# A nanobody against methionine–tRNA ligase

The target was methionine–tRNA ligase from Planctomycetota, possibly a single domain of it.

Target sequence: MSNEPMPSTSIPATATPGQVPANSPAGVVALPPTITIDDFVKVEFRVATVLEAAPAPKGDKLLVLKVDLGTEQRTILAGIRQHYSPEQMVGKQIIVVANLAPRKMMGLESQGMLLAAHDPATGKVIVLSPSEAVSAGSKVS

Starting nanobody, numbered sequentially along the chain: EVQLVESGGGVVQPGGSLRLSCVASRIDVKDADMAWYRQTPGNQRDWLATIEFTGVIEYADSVKGRFTVSRDNAKNTVYLQMNSLRPEDTALYYCRDEFEDYWGQGTLVTVSS

The two are predicted to dock like this:
Amino acid sequence: MSNEPMPSTSIPATATPGQVPANSPAGVVALPPTITIDDFVKVEFRVATVLEAAPAPKGDKLLVLKVDLGTEQRTILAGIRQHYSPEQMVGKQIIVVANLAPRKMMGLESQGMLLAAHDPATGKVIVLSPSEAVSAGSKVS
Amino acid sequence: EVQLVESGGGVVQPGGSLRLSCVASRIDVKDADMAWYRQTPGNQRDWLATIEFTGVIEYADSVKGRFTVSRDNAKNTVYLQMNSLRPEDTALYYCRDEFEDYWGQGTLVTVSS
């Protein structure tokens, strides 16, 4: 994480570390600050298996997922409905931030969030999954 | 219930700029996915931009490079900065809480000489 995915892209050359040139054109974005390993280990990533999926009661953005974390089951609401049907999600293994503070959405409590890649080349949102099946609740580092 | 109040609409010449504001109550915008839409008479609302609670921002192709969404968490406000305005940008502009599915009443933008 700390500088490993560095190609990018959005920082003008030669800027003083931690500074962004004052007149950045549209589309030029400062890189986020680096973090330490101590910061990274604060986030609990786990693999979950989707047991059930349904559209949220209102709107067109949320799926309601019931997920298995091995030792418990949880409800997670995810803003992927325009990219995935409920049928596509059932049985899928996903990567969850398991220690995110619960959030209320649509009168339901969401206990975590899934990770997804946002591909600017295609406009797709792609849910992250393990490359092979693993036990529900497996830790991710 | 969530309330969203848009403001900042008005009449502007082509090539001009306007900044729209959406003040929210009963939610924190930092915890919501907030979006801007616009609607012309007789048409569906068109999505323009979203700022997700994670900070991810997406734009419709029609406004990329001209419109910028941002938020000010201290004022509980989402902004739409509109630059290089064209007559076809004339519309009623709405703020939406994407997850709770609440809409503001809209603010009118007219681009004309």
């Amino acid at each position: 994480m700390s500088n490993e995915p560095m190609p990018s892209t959005s920082i003008p050359a030669t800027a003083t570390p931690g500074q962004v040139p004052a007149n950045s054109p549209a589309g030029v974005v400062a890189l986020p600050p680096t973090i330490t390993i101590d910061d990274f280990v604060k986030v609990e990533f786990r693999v979950a298996t989707v047991l059930e999926a349904a559209p949220a009661p209102k709107g067109d953005k949320l799926l309601v997922l019931k997920v298995d974390l091995g030792t418990e089951q949880r409800t997670i609401l995810a803003g992927i409905r325009q990219h995935y049907s409920p049928e596509q999600m059932v049985g899928k293994q996903i990567i969850v931030v398991a220690n995110l503070a619960p959030r209320k959405m649509m009168g339901l409590e969401s206990q975590g969030m899934l990770l997804a890649a946002h591909d600017p080349a295609t406009g797709k949102v792609i849910v992250l999954s393990p490359s092979e099946a693993v036990s529900a609740g497996s830790k991710v580092s | 219930e969530v309330q969203l109040v848009e403001s900042g609409g008005g009449v502007v010449q082509p090539g001009g700029s306007l900044r729209l504001s959406c003040v929210a109550s009963r939610i924190d915008v930092k915890d919501a996915d907030m979006a801007w839409y616009r609607q012309t008479p007789g048409n569906q609302r068109d999505w323009l931009a979203t700022i997700e609670f994670t900070g991810v921002i997406e734009y419709a192709d029609s406004v990329k490079g001209r419109f910028t969404v941002s938020r000010d968490n201290a004022k509980n406000t989402v902004y739409l900065q509109m630059n290089s305005l064209r007559p076809e940008d004339t519309a009623l502009y709405y703020c939406r809480d994407e997850f709770e599915d609440y809409w503001g009443q809209g603010t009118l933008v007219t681009v004309s000489s």

Every structure and outcome described here was computed, and none was measured.

## 1. D31E, E52T, V56I and E98D

Basically, these edits pushed predicted binding upward from the starting design. The binder's Asp98, shorter than the glutamate it replaced, kept both the salt bridge and the close contact with the target's Lys61. In CDR2, the larger Ile56 rested against the target's His118, as valine had. Glu31 preserved the backbone hydrogen bond to the target's Arg103, while Thr52 gave up a marginal contact with His118.

The pose shifted, so the same partners may have met in a better geometry, but no edit could be singled out. All four were carried forward in the running best.

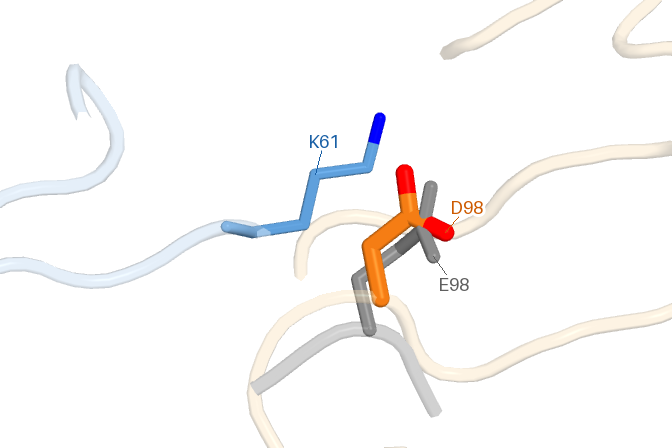
Close-up of E98D beside the target's Lys61, with the old side chain gray, the new one orange and target residues blue. Dashes in these pictures mark polar contacts in a single prediction; only those that persist from model to model count as bonds in the text.

## 2. A32W, I56S, F99E and E100M

Should these edits be adopted, the prediction ran, the target would be held far more weakly. The variant could not be placed reliably on the target, leaving only the old contacts to reason from.

The binder's Phe99 had lain against the target's Lys61, Leu62, Gly79 and Met105, and a charged glutamate was probably ill suited to so much nonpolar surface. Ser56 offered His118 less to lean on, Met100 removed the acidic residue bonded to the target's Met106 backbone, and Trp32 added bulk near Arg103. The running best stood.

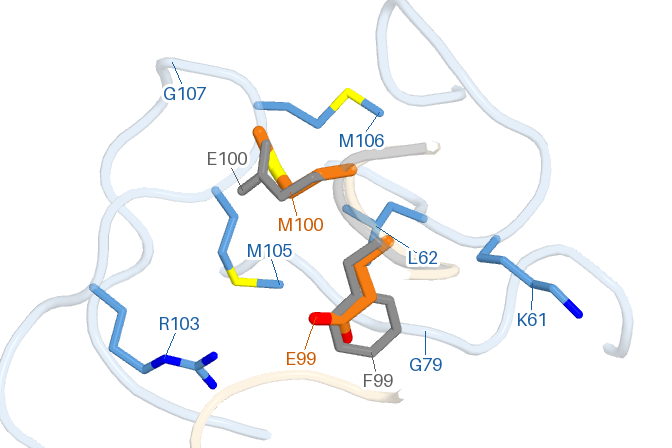
F99E and E100M, laid onto the earlier pose, near the target's Lys61, Leu62, Met105 and Met106.

## 3. A32L, T54N, I56M and D98N

If these edits were introduced, the computed verdict for binding was severe impairment. Again no dependable pose emerged. Asparagine resembles aspartate in shape but has no charge, so the binder's Asn98 could not have kept the salt bridge to the target's Lys61.

That was only one possible cause. Met56 put a flexible chain where isoleucine had met the target's His118, and Leu32 and Asn54 altered residues that had grazed Arg103 and Met113, respectively. None of the edits was kept.

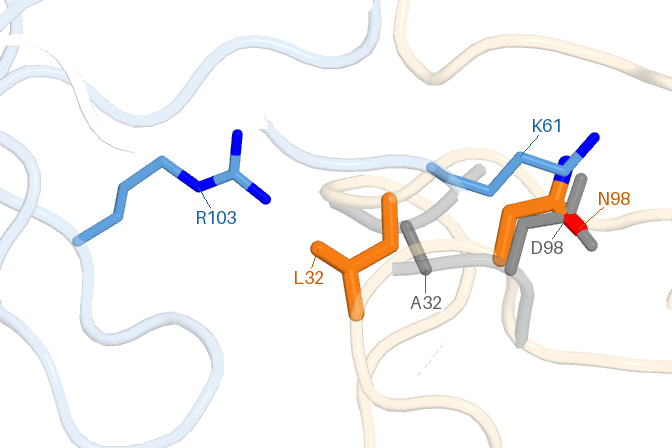
D98N and A32L, laid onto the earlier pose, with the target's Lys61 and Arg103.

## 4. F53I and R96M

In the model, this pair appeared to impair binding greatly. The binder's Ile53 still lay against the target's Met113, as phenylalanine had. Met96, however, had no lasting contact, whereas Arg96 had formed a salt bridge with the target's Asp60. The pose moved, and the binder's Phe99 left Gly79.

Arg96 had also sat near the like charge of the target's Lys61, but any relief from removing it did not rescue the variant. The lost bridge seemed the likelier cause, although the loss of the ring at 53 could have contributed. Both edits were dropped.

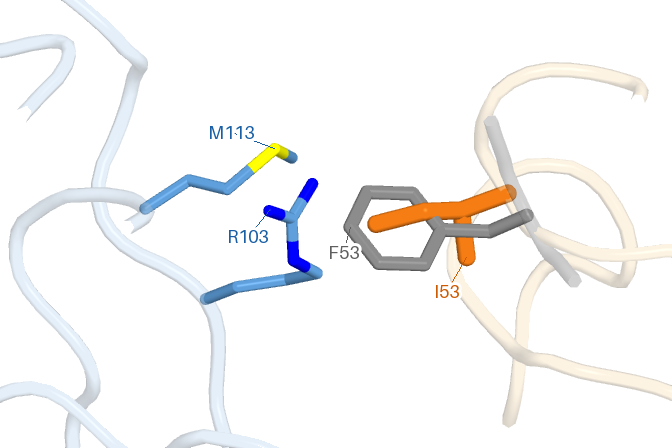
F53I beside the target's Arg103 and Met113.

## 5. E31L, E58R, R96S and E100K

Carrying these edits, the binder was expected to attach much less firmly, and its position on the target was left unresolved. Glu58 had hydrogen-bonded to the target's His118, Glu100 to the Met106 backbone, and Glu31, through its own backbone, to Arg103.

Two of these acids became bases and the third became nonpolar, an unpromising change against a site bearing Lys61, Arg103 and Lys104. Ser96 also removed the partner of the target's Asp60. The running best was unchanged.

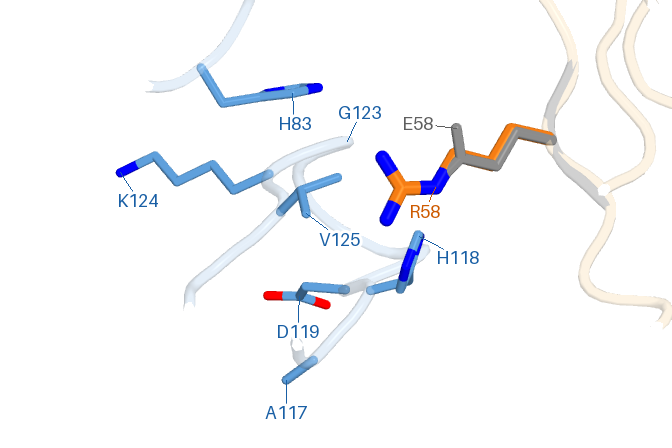
E58R, laid onto the earlier pose, near the target's His118, Asp119, Lys124 and Val125.

## 6. F53L and E100P

Basically, these two edits drove predicted binding far downward, and no trustworthy complex was obtained. The binder's Glu100 had rested on the target's Met105 and hydrogen-bonded to the backbone of Met106. Proline has neither a polar side chain nor an amide hydrogen, and its ring restricts the backbone, so it may have distorted CDR3.

Leu53 remained hydrophobic but lacked the flat face that phenylalanine had offered the target's Met113. The two effects could not be separated, and neither edit was kept.

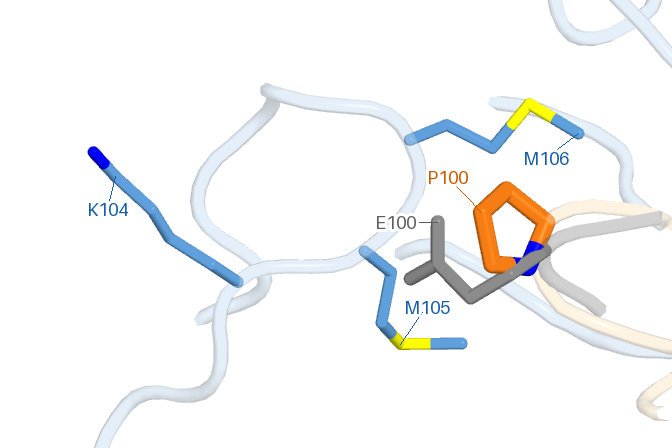
E100P, laid onto the earlier pose, beside the target's Lys104, Met105 and Met106.

## 7. R96T, D98L, F99R and E100D

Should CDR3 take these edits, the target was predicted to be held far more loosely. The model settled on no credible arrangement. The binder's Thr96 and Leu98 lacked the charges that had paired with the target's Asp60 and Lys61. Arg99 brought a positive charge close to Lys61 in place of a hydrophobic ring, and Asp100 had less reach than glutamate.

The loop had probably lost too many anchors at once. The running best remained in place.

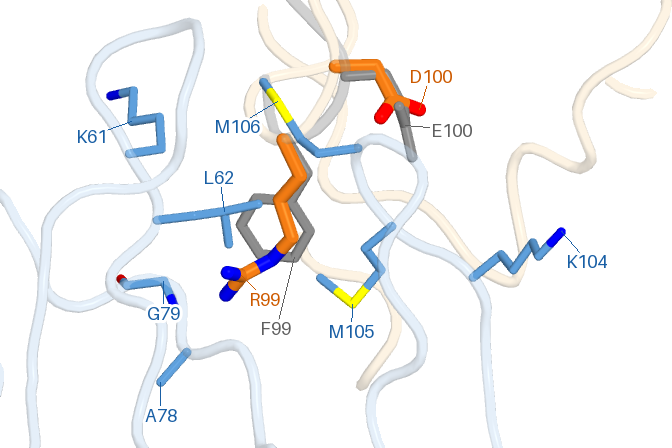
F99R and E100D, laid onto the earlier pose, near the target's Lys61, Leu62, Met105 and Met106.

## 8. A32S and I57L

If these edits were introduced, the modelled verdict for binding was improvement. Neither new residue touched the target consistently: the binder's Ser32 lost alanine's faint contact with the target's Arg103, and position 57 stayed out of contact.

Elsewhere, the binder's Phe53 came to lie against Arg103, while Phe99 lost contact with Gly79. An aromatic ring can pair favorably with arginine, so the edits may have helped indirectly by adjusting the loops. Both were carried forward in the new running best.

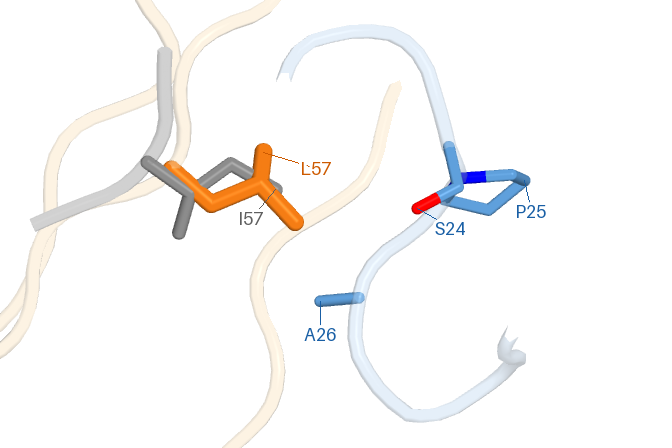
I57L with the target's Ser24, Pro25 and Ala26.

## 9. G55V, Y59R, R96Y and D98G

These edits appeared to impair predicted binding severely. The binder's Tyr96 and Gly98 only brushed the target's Met106, and the salt bridges to Asp60 and Lys61 were gone. Val55 and Arg59, like their predecessors, made no persistent contact.

In the shifted pose, the binder's Phe99 left Leu62, met Arg103 and formed a main-chain hydrogen bond with Met106. Asp101 reached the target's Lys58, but Glu100 lost its hold on Met105 and Met106. The new contacts apparently did not replace the old, and the variant was set aside.

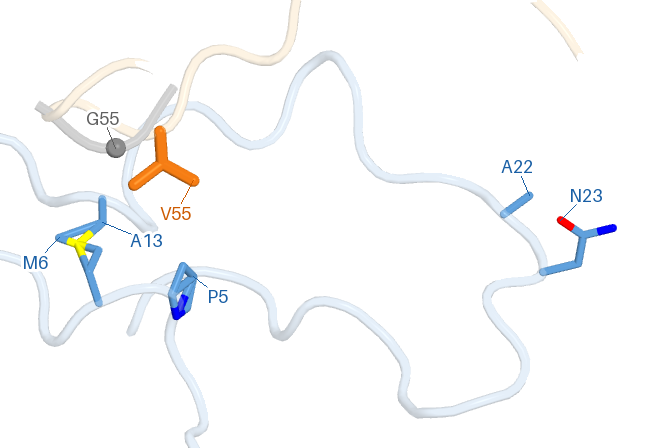
G55V with the target's Pro5, Met6, Ala13, Ala22 and Asn23.

## 10. I56N and R96H

Carrying this pair, the binder was predicted to attach far less firmly. Its Asn56 still met the target's His118, but His96 found no stable partner. Histidine is shorter than arginine and mostly neutral, which would explain the loss of the bridge to the target's Asp60.

The pose shifted, bringing the binder's Phe99 against Arg103 and Asp101 against Met106. The missing charge pair was again a likely cause, though a polar residue at 56 may have added to the cost. Neither edit was retained.

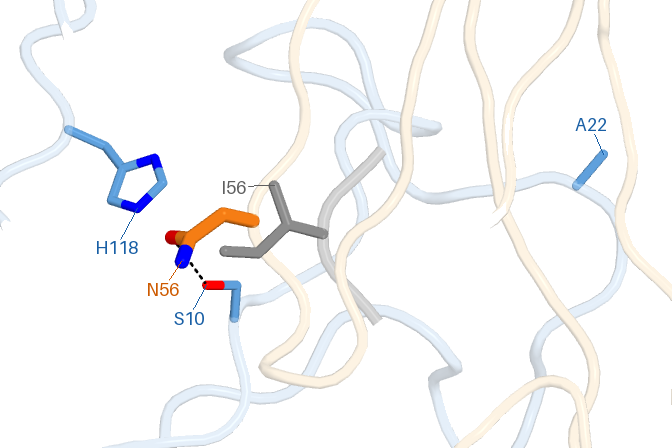
I56N with the target's His118, Ser10 and Ala22.

## 11. L57I and F99Y

Basically, these edits pushed computed binding downward. The binder's Tyr99 lay against the target's Leu62 and Met105 just as phenylalanine had, and position 57 remained out of contact, so the contacts did not explain the decline.

The added hydroxyl may have been awkward in nonpolar surroundings. Equally, L57I undid one of the edits adopted in variant 8. The running best kept Leu57 and Phe99.

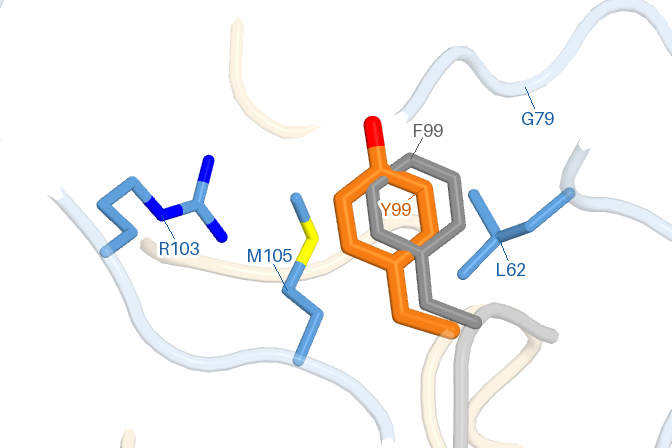
F99Y among the target's Leu62, Gly79, Arg103 and Met105.

## 12. G55S, Y59V, D98T and E100D

Should these edits be adopted, the target was expected to be held more weakly. The binder's Thr98 still touched the target's Lys61 but could not form a salt bridge. Asp100 kept the hydrogen bond to the Met106 backbone yet no longer rested on Met105, consistent with its shorter chain. Ser55 and Val59 had no regular target contact.

The pose shifted and eased the binder's Arg96 away from the like charge of Lys61, apparently without offsetting these losses. The edits were not kept.

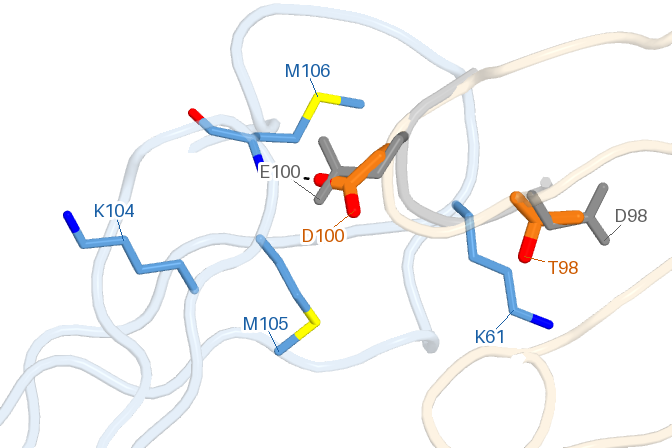
E100D and D98T beside the target's Lys61, Lys104, Met105 and Met106.

## 13. I56V, R96K, D98S and F99N

If these edits were introduced, the predicted verdict was a large impairment of binding. The binder's Lys96, though positive, did not keep the bridge to the target's Asp60, suggesting that arginine's reach and forked tip mattered too. Ser98 lost Lys61 and merely skimmed Met106. Asn99 kept Met105 and gained a main-chain hydrogen bond with Met106, but lost Leu62.

Val56 still met His118. As the pose moved, the binder's Glu100 let go of Met105 and Met106, and Asp101 traded Gly59 for Met106. The running best stood.

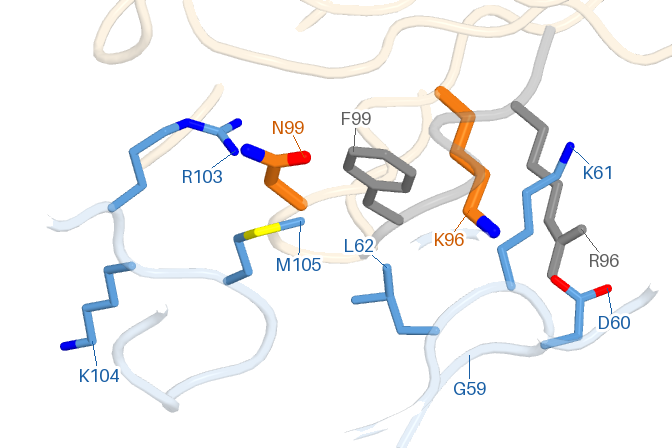
F99N and R96K near the target's Asp60, Lys61, Leu62 and Met105.

## 14. F53V, I56V, L57F and F99A

These edits appeared, by computation, to weaken binding greatly. The binder's Val53 made only glancing contact with the target's Arg103 and Met113, and Ala99 scarcely reached Leu62, Met105 and Met106. Val56 stayed on His118, and Phe57 did not engage the target.

The pose shifted and the binder's Asp101 met the target's Lys58. No salt bridge was lost, so the small side chains probably failed to cover the surfaces that the two rings had filled. The variant was discarded.

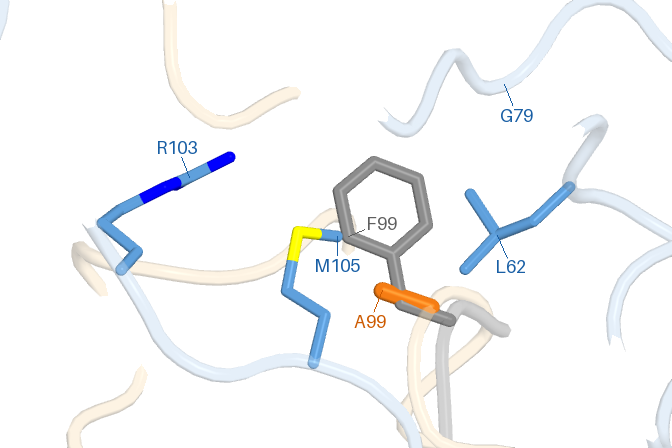
F99A among the target's Leu62, Gly79, Arg103 and Met105.

## 15. R96S and D98E

Carrying these edits, the binder was modelled as attaching much less firmly. Its Ser96 lost the target's Asp60, and Glu98 only grazed Lys61 and Met106, with no salt bridge. The pose shifted, and the binder's Asp101 left Gly59.

Glutamate at 98 had bridged to Lys61 in the starting design, when Arg96 was present. Arg96 may therefore have positioned the loop for both charge pairs. Neither edit was kept.

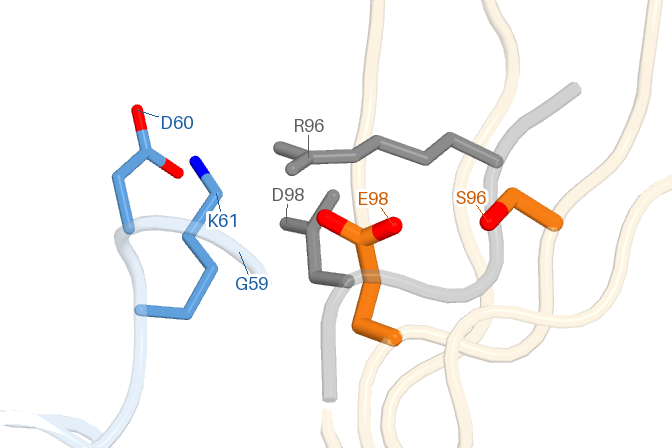
D98E and R96S beside the target's Gly59, Asp60 and Lys61.

## What the predictions favored

The overall best was variant 8, carrying D31E, A32S, E52T, V56I, I57L and E98D. Its predicted binding was far better than that of the starting design, and its interface was modelled with confidence.

Final sequence: EVQLVESGGGVVQPGGSLRLSCVASRIDVKESDMAWYRQTPGNQRDWLATITFTGILEYADSVKGRFTVSRDNAKNTVYLQMNSLRPEDTALYYCRDDFEDYWGQGTLVTVSS

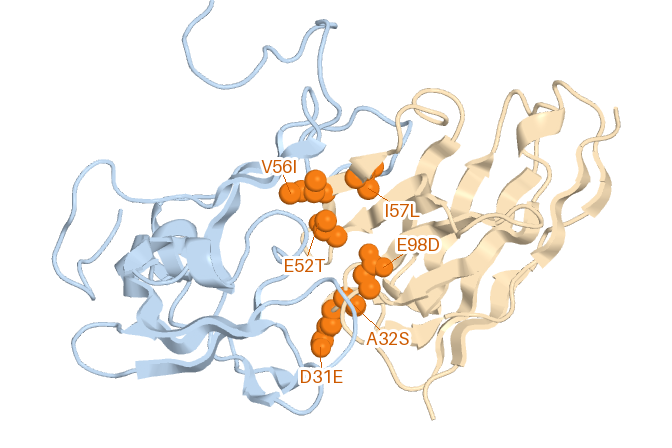
The whole final complex, with the target pale blue, the binder pale orange and side chains that differed from the start as orange spheres.

Because edits always came in groups, the preference at each position remained an inference. In CDR3, the predictions favored arginine at 96 for the target's Asp60 and an acid at 98 for Lys61, with aspartate in the best design. They also favored phenylalanine at 99 against Leu62 and Met105, and glutamate at 100, long enough to rest on Met105 while bonding to the Met106 backbone. The binder's Asp101 lay against Gly59 and was never varied.

Outside CDR3, the favored design set Phe53 against the target's Arg103 and Met113, met His118 with the nonpolar Ile56 and the hydrogen-bonding Glu58, and bonded to Arg103 through the backbone of residue 31. Both improvements came from modest edits that preserved the salt bridges and the two rings. The predictions counselled against replacing Arg96, even with lysine, against neutralizing or reversing the interface acids, and against trading either phenylalanine for a smaller or charged side chain.